Q: How can a small protein grip a patch of strands and loops where greasy side chains lie among lysines and arginines? It has to cover the nonpolar surface while leaving the charges near water or a partner. The target here is a bacterial endonuclease, and the design is a 64-residue minibinder.

Target: MENNFQRVGAKSNTHVGNEFEEAAQLYFAETGINLQRNFIAPVGYVRKKPHRFDLGSDDPAILVECKSFTWTPSGIPSAKLRNMNEVMLLFSVCPQHYRRILFVLKHMRKDVSLASYYVRTQGHLIGPNIEVWEFDLDVKHGAQIL

Starting binder: FNPLDVVFDEDEFDVLWPIYQRLRARAAAQPGYSSDSSDAIYEAAFEEFAEQRRRNGLPVRFAR

Here is the predicted structure of the unmutated complex.
Amino acid sequence: MENNFQRVGAKSNTHVGNEFEEAAQLYFAETGINLQRNFIAPVGYVRKKPHRFDLGSDDPAILVECKSFTWTPSGIPSAKLRNMNEVMLLFSVCPQHYRRILFVLKHMRKDVSLASYYVRTQGHLIGPNIEVWEFDLDVKHGAQIL
Amino acid sequence: FNPLDVVFDEDEFDVLWPIYQRLRARAAAQPGYSSDSSDAIYEAAFEEFAEQRRRNGLPVRFAR
């Protein structure tokens, strides 16, 4: 799957994200973990709001946020890094008994994957026991990098 | 109005969330359950929560 971001309509952006979520769901299913799409779990310190996690399950307790981001040709994708920081905040304020996984498309720029760049530069914002995975769509292989 | 966009006080959420969990468990036990119905299940839970609030003479803070 390639995120070309061709403008046909809002459905095209949703279609690309849905394809990566389906690939992630299938990957976890092949490891024996059946995740539901659009899994609602609460977030917040005191006041609560429901949040739609991309994939999740109560048994086993897992929440997954999928990001099919790619490097931009011009350099550092700061908006995409900030988006992943928002995920880390949500993971810090959801129920902590959930295994919490940021699942990122493997996309390389000059021998550095976007996910590894995120961990290297924003790792001070990643809470304890949160996992970062990258997924290579070409070979259908996931690897935990944090 | 979308109840998924509402921030609830803790006491309200403590009533709403068990309703949602019950409705989700019931739906998951049915043939043909799809994750695409999560929003609808949550909306149904909110409607049940709002009905309980109204019957008890309590406000529902979803209005804005």

A: All structures and binding outcomes here are computational predictions, and none has been measured. The binder's opening loop lies along target residues R47 to P50, with F8 forming a backbone hydrogen bond to K48. Its first helix meets target I40, A41 and P42, and its second reaches from Q36 to R52.

Q: What happens when the starting binder takes V6->D, V7->I, W17->M and D39->L?

A: This mutant is predicted to bind more weakly. In the first helix, W17 covers target I40, A41 and P42, whereas methionine keeps only P42. In the second, leucine forfeits D39's salt bridge to target R52. The two loop mutations change little locally, so the helix losses are likelier causes, even with a new bridge from binder D5 to target K49.

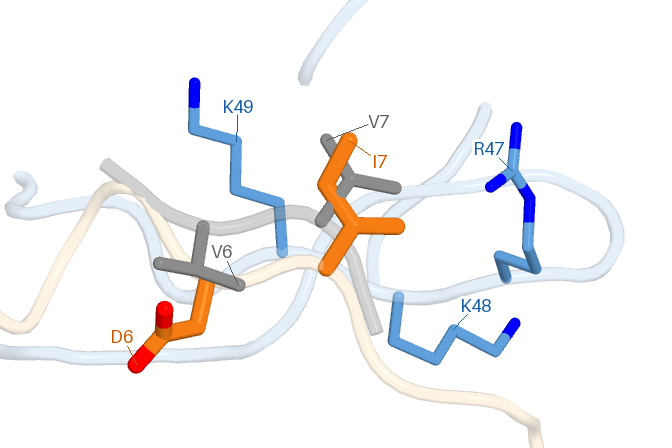
Binder mutations V7->I and V6->D near target R47, K48 and K49, with old side chains in gray, new ones in orange and target residues in blue. Throughout, dashed lines are the polar contacts of just the one model drawn; only those that persist from model to model count as bonds in the text.

Q: Again from the start, what about L4->M and Y42->F?

A: The pair is predicted to stabilize the complex, and it becomes the running best. Loop residue 4 still rests against target I40, P50 and R52, and second-helix residue 42 against I40 and P50, while binder F8 now reaches P50. A flexible methionine and a ring without a hydroxyl may fit this nonpolar patch better, though their shares cannot be separated.

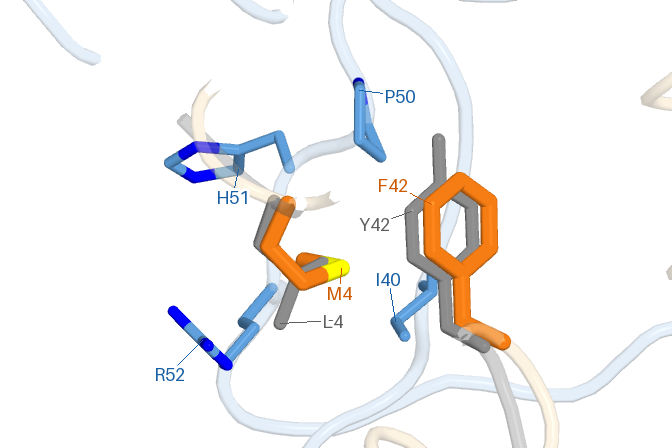
Binder L4->M and Y42->F beside target I40, P50, H51 and R52.

Q: What do F8->L, Y20->N and R24->H do to that design?

A: They are predicted to be severely damaging. L8 keeps the backbone bond to target K48 but leaves P50. In the first helix, N20 hardly reaches target I40, and H24 gives up arginine's contacts with F39, I40 and D58. Smaller side chains seem to leave several areas uncovered at once.

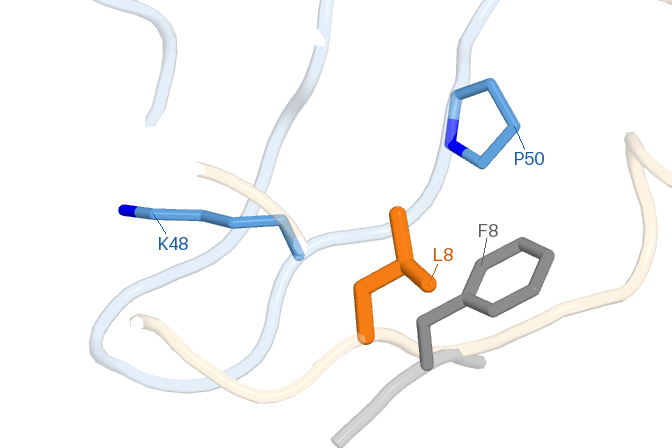
Binder F8->L with target K48 and P50.

Q: And F8->I with E10->A?

A: Binding is predicted to be weaker. Position 10, in the first helix, only grazes target V46 before and after. Isoleucine at 8, like leucine, keeps the backbone bond but misses target P50, suggesting that an aromatic ring supplies useful reach.

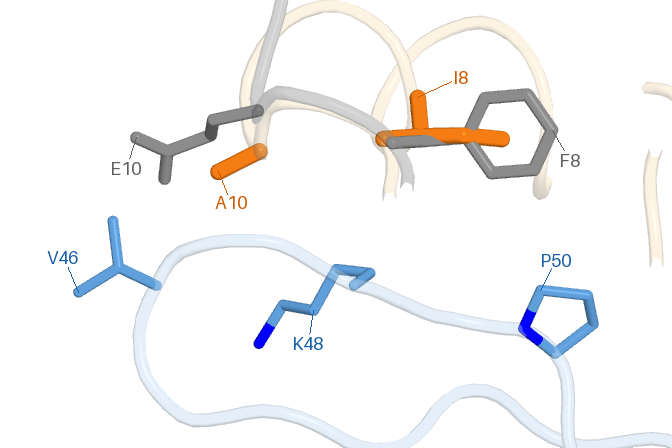
Binder F8->I and E10->A near target V46, K48 and P50.

Q: How do D5->V, E10->H and F13->K fare?

A: They are predicted to destabilize the complex greatly, and no reliable binding arrangement emerges. In the running best, first-helix F13 lies against target P42 and K48, while D5 and E10 are peripheral. Removing that ring and two acids while adding a lysine plausibly suits this basic surface poorly.

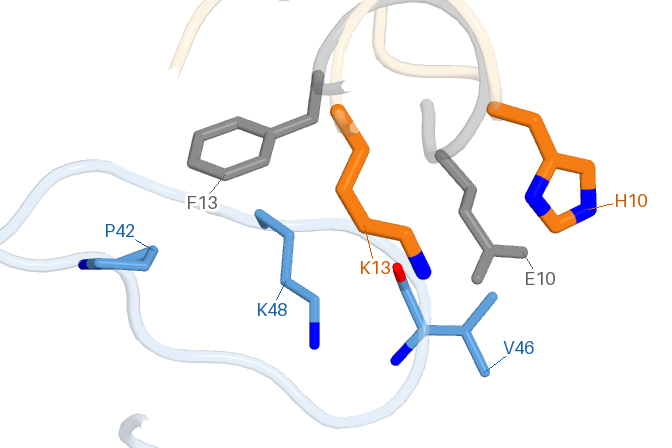
Binder F13->K and E10->H, overlaid on the earlier design's pose, with target P42, V46 and K48.

Q: What about P3->D, F8->Y and F42->W?

A: The combination is predicted to be deleterious. Loop position 3 stays at the fringe of target P50, and both larger rings keep their predecessors' partners: K48 and P50 for Y8, I40 and P50 for W42. The contacts do not explain the decline.

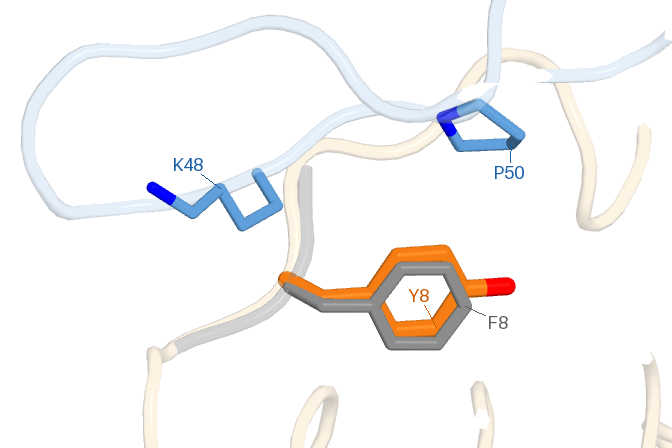
Binder F8->Y beside target K48 and P50.

Q: Suppose the mutations are M4->Q, D36->G and F42->S?

A: That mutant is predicted to bind far more weakly. Polar Q4 and small S42 lose the close packing on target I40 and P50, which probably accounts for much of the drop. Binder position 36 makes little contact either way, but glycine may also loosen the second helix.

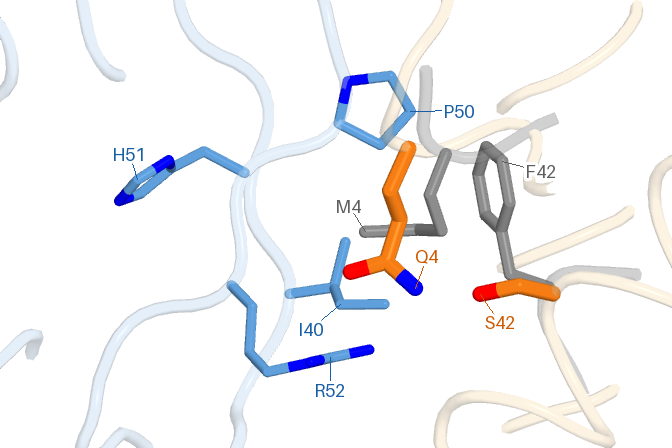
Binder M4->Q and F42->S with target I40, P50, H51 and R52.

Q: What comes of Q21->K, S37->Q and S38->N?

A: These are predicted to be beneficial, and all three enter the running best. In the first helix, Q21 has no stable partner, but lysine forms a salt bridge with target D58. In the second, binder N38 retains serine's contacts with target I40 and the backbone of target N38, and position 37 remains unengaged. The new charge pair may outweigh losses elsewhere, including binder F42's contact with I40.

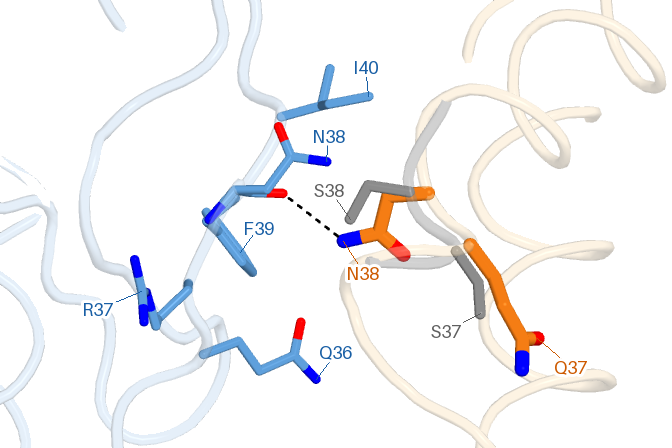
Binder S38->N and S37->Q along target Q36, R37, N38, F39 and I40.

Q: How about V6->A, F13->Y, Y20->K and D39->E?

A: Together they are predicted to destabilize the complex. Y13 keeps target P42 but trades K48 for P95. K20 still touches target I40 and pairs with D58, while binder K21 loses that bridge, so one lysine may simply displace the other. E39 preserves the bridge to target R52, and A6 stays marginal. Binder D9 also loses a salt bridge to target R47.

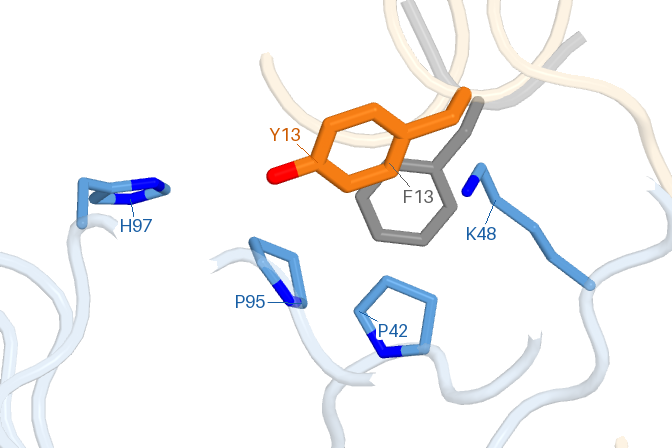
Binder F13->Y, with the old binder overlaid on the new pose, near target P42, K48, P95 and H97.

Q: What is the effect of E10->F and R24->M?

A: The predicted effect is neutral, and the running best stays. F10 has less contact with target V46 than glutamate does, and M24 abandons target F39 and D58. Arginine therefore looks dispensable in this design, perhaps because binder K21 also pairs with D58.

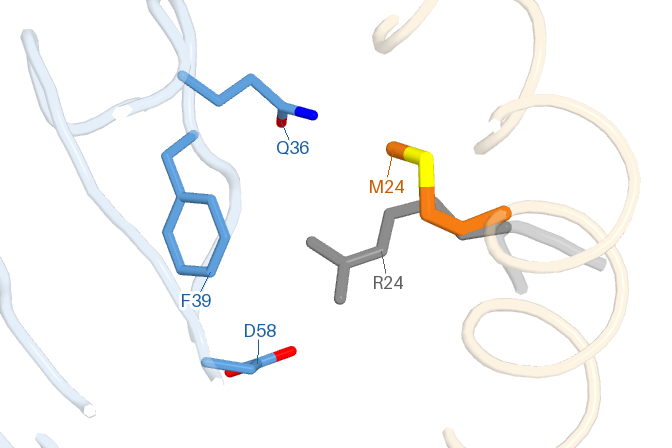
Binder R24->M with target Q36, F39 and D58.

Q: And R24->K, N38->L, F42->W and R64->D?

A: Weaker binding is predicted. K24 keeps the bridge to target D58 but leaves F39. Leucine at binder position 38 cannot make asparagine's side-chain hydrogen bond to the target backbone, and it slips off I40, a plausible cost. W42 adds I40 to its contact with target P50, while the binder's last residue stays out of the interface.

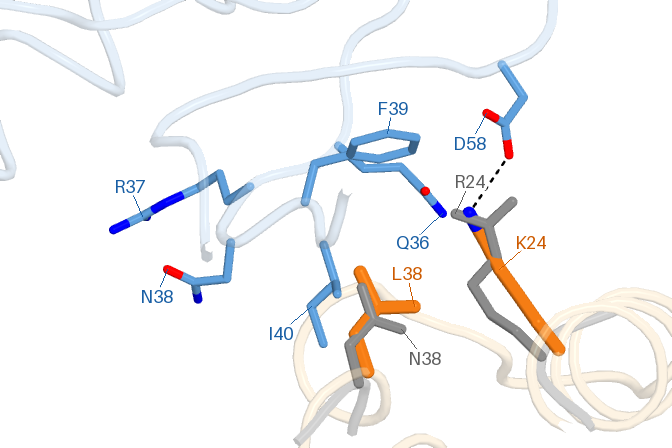
Binder N38->L and R24->K near target Q36 to I40 and D58.

Q: What do M4->I and D5->S give?

A: They are predicted to be damaging. I4 meets the same target residues as methionine, I40, P50 and R52, and position 5 still only brushes K49. The contacts offer no explanation, though branching at 4 or the lost negative charge could matter.

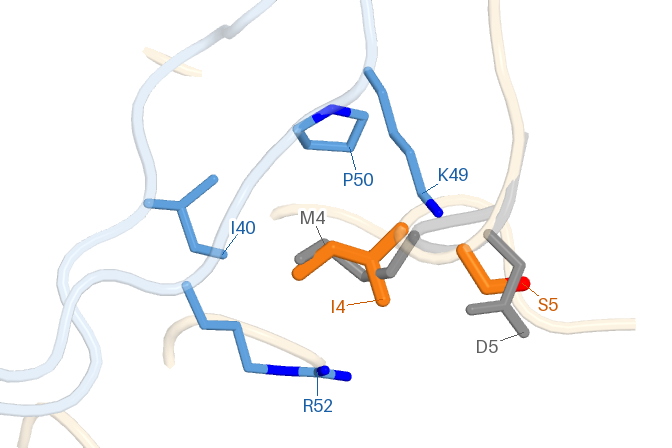
Binder M4->I and D5->S with target I40, K49, P50 and R52.

Q: What if the loop takes D5->Q, F8->E and D9->R?

A: The mutant is predicted to bind much more weakly, with no dependable placement on the target. It lacks the ring that covers target P50, and it puts a positive charge where D9 pairs with target R47. Lost packing and repulsion are both reasonable suspects.

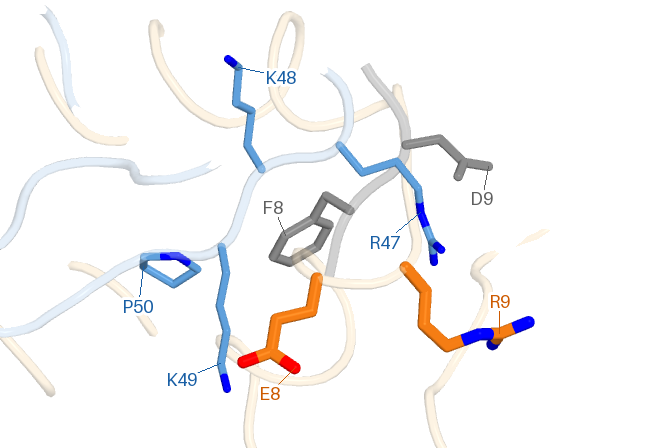
Binder F8->E and D9->R, overlaid on the earlier design's pose, beside target R47, K48, K49 and P50.

Q: How does M4->F with N38->E turn out?

A: It is predicted to be deleterious. F4 keeps methionine's partners, but E38 loses the hydrogen bond to the backbone of target N38 and its hold on I40. Serine and asparagine can donate a hydrogen bond, unlike leucine or charged glutamate, which may be what this position needs.

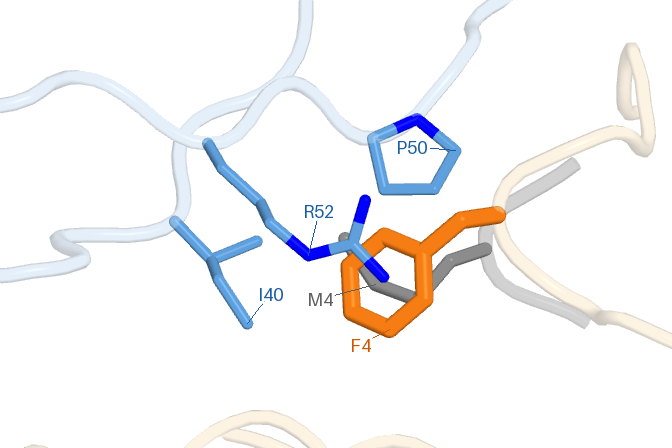
Binder M4->F against target I40, P50 and R52.

Q: What about V6->F, Y20->F and F42->N?

A: These are predicted to destabilize the complex strongly. Position 6 remains marginal and F20 still covers target I40, but N42 touches I40 in place of P50. The salt bridges from binder D9 and K21 disappear too. As with serine, a small polar residue at 42 may be a poor substitute for the ring.

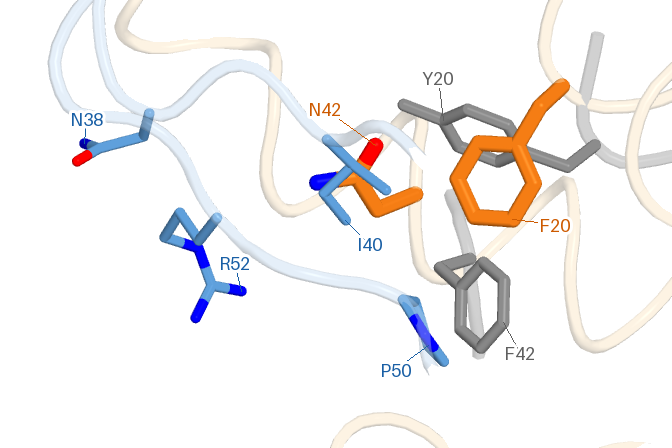
Binder F42->N and Y20->F with target N38, I40, P50 and R52.

Q: What follows from L16->V, R24->K, A28->E and N56->A?

A: The set is predicted to be advantageous and becomes the running best. K24 leaves target F39 and D58 to hydrogen bond with Q36. Further along the first helix, E28 also bonds to Q36, where alanine has no partner. V16 and A56 make no lasting target contact. The polar network may be responsible, but R24->K also appears in a mutant predicted to bind more weakly, so it cannot be credited alone.

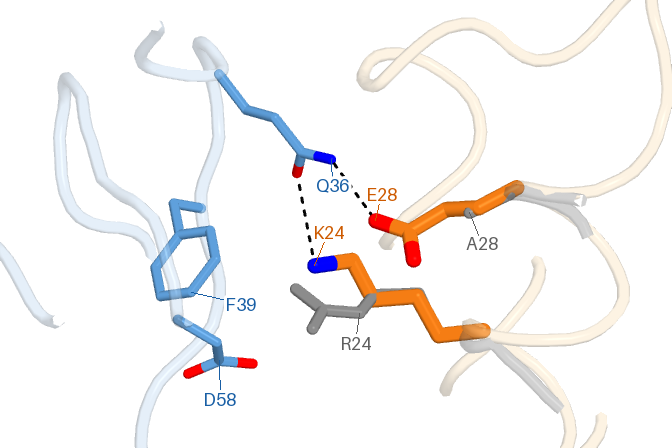
Binder R24->K and A28->E near target Q36, F39 and D58.

Q: And P3->Y, D5->L, E28->Y and D39->E?

A: Much weaker binding is predicted. Y28 loses glutamate's hydrogen bond to target Q36, and binder Y33 and S35 lose their contacts with it as well. E39 holds on to target R52, while positions 3 and 5 stay peripheral. Disruption around Q36 is the most visible candidate cause.

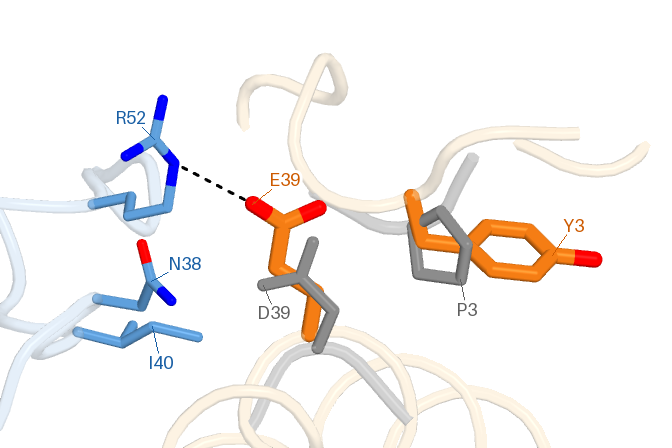
Binder D39->E and P3->Y with target N38, I40 and R52.

Q: Which design comes out best overall?

A: The one carrying L4->M, L16->V, Q21->K, R24->K, A28->E, S37->Q, S38->N, Y42->F and N56->A. It is predicted to bind far more tightly than the start, with a confidently modelled interface.

Final binder: FNPMDVVFDEDEFDVVWPIYKRLKARAEAQPGYSSDQNDAIFEAAFEEFAEQRRRAGLPVRFAR

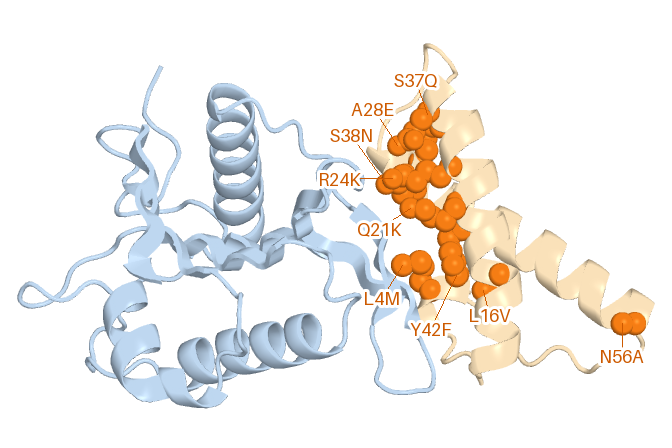
The whole final complex, with the target pale blue, the binder pale orange and side chains that differ from the start as orange spheres.

Q: So what does this target want from a binder?

A: The predictions favor nonpolar cover over target I40, P42 and P50, supplied by methionine at binder position 4 and aromatic rings at F8, F13, W17, Y20 and F42. Position 8 also bonds backbone to backbone with target K48.

Around that center, they favor acids at binder positions 9 and 39 for target R47 and R52, and lysine at 21 for target D58. A small hydrogen-bond donor at 38 suits the target backbone, and polar partners such as K24, E28 and Y33 suit target Q36.

They disfavor small or polar replacements for the central side chains, and added positive charge facing the target's basic stretch. Extra bulk at 4 or 42 shows no predicted benefit either. Because every mutant combines several mutations, each single-position preference remains an inference.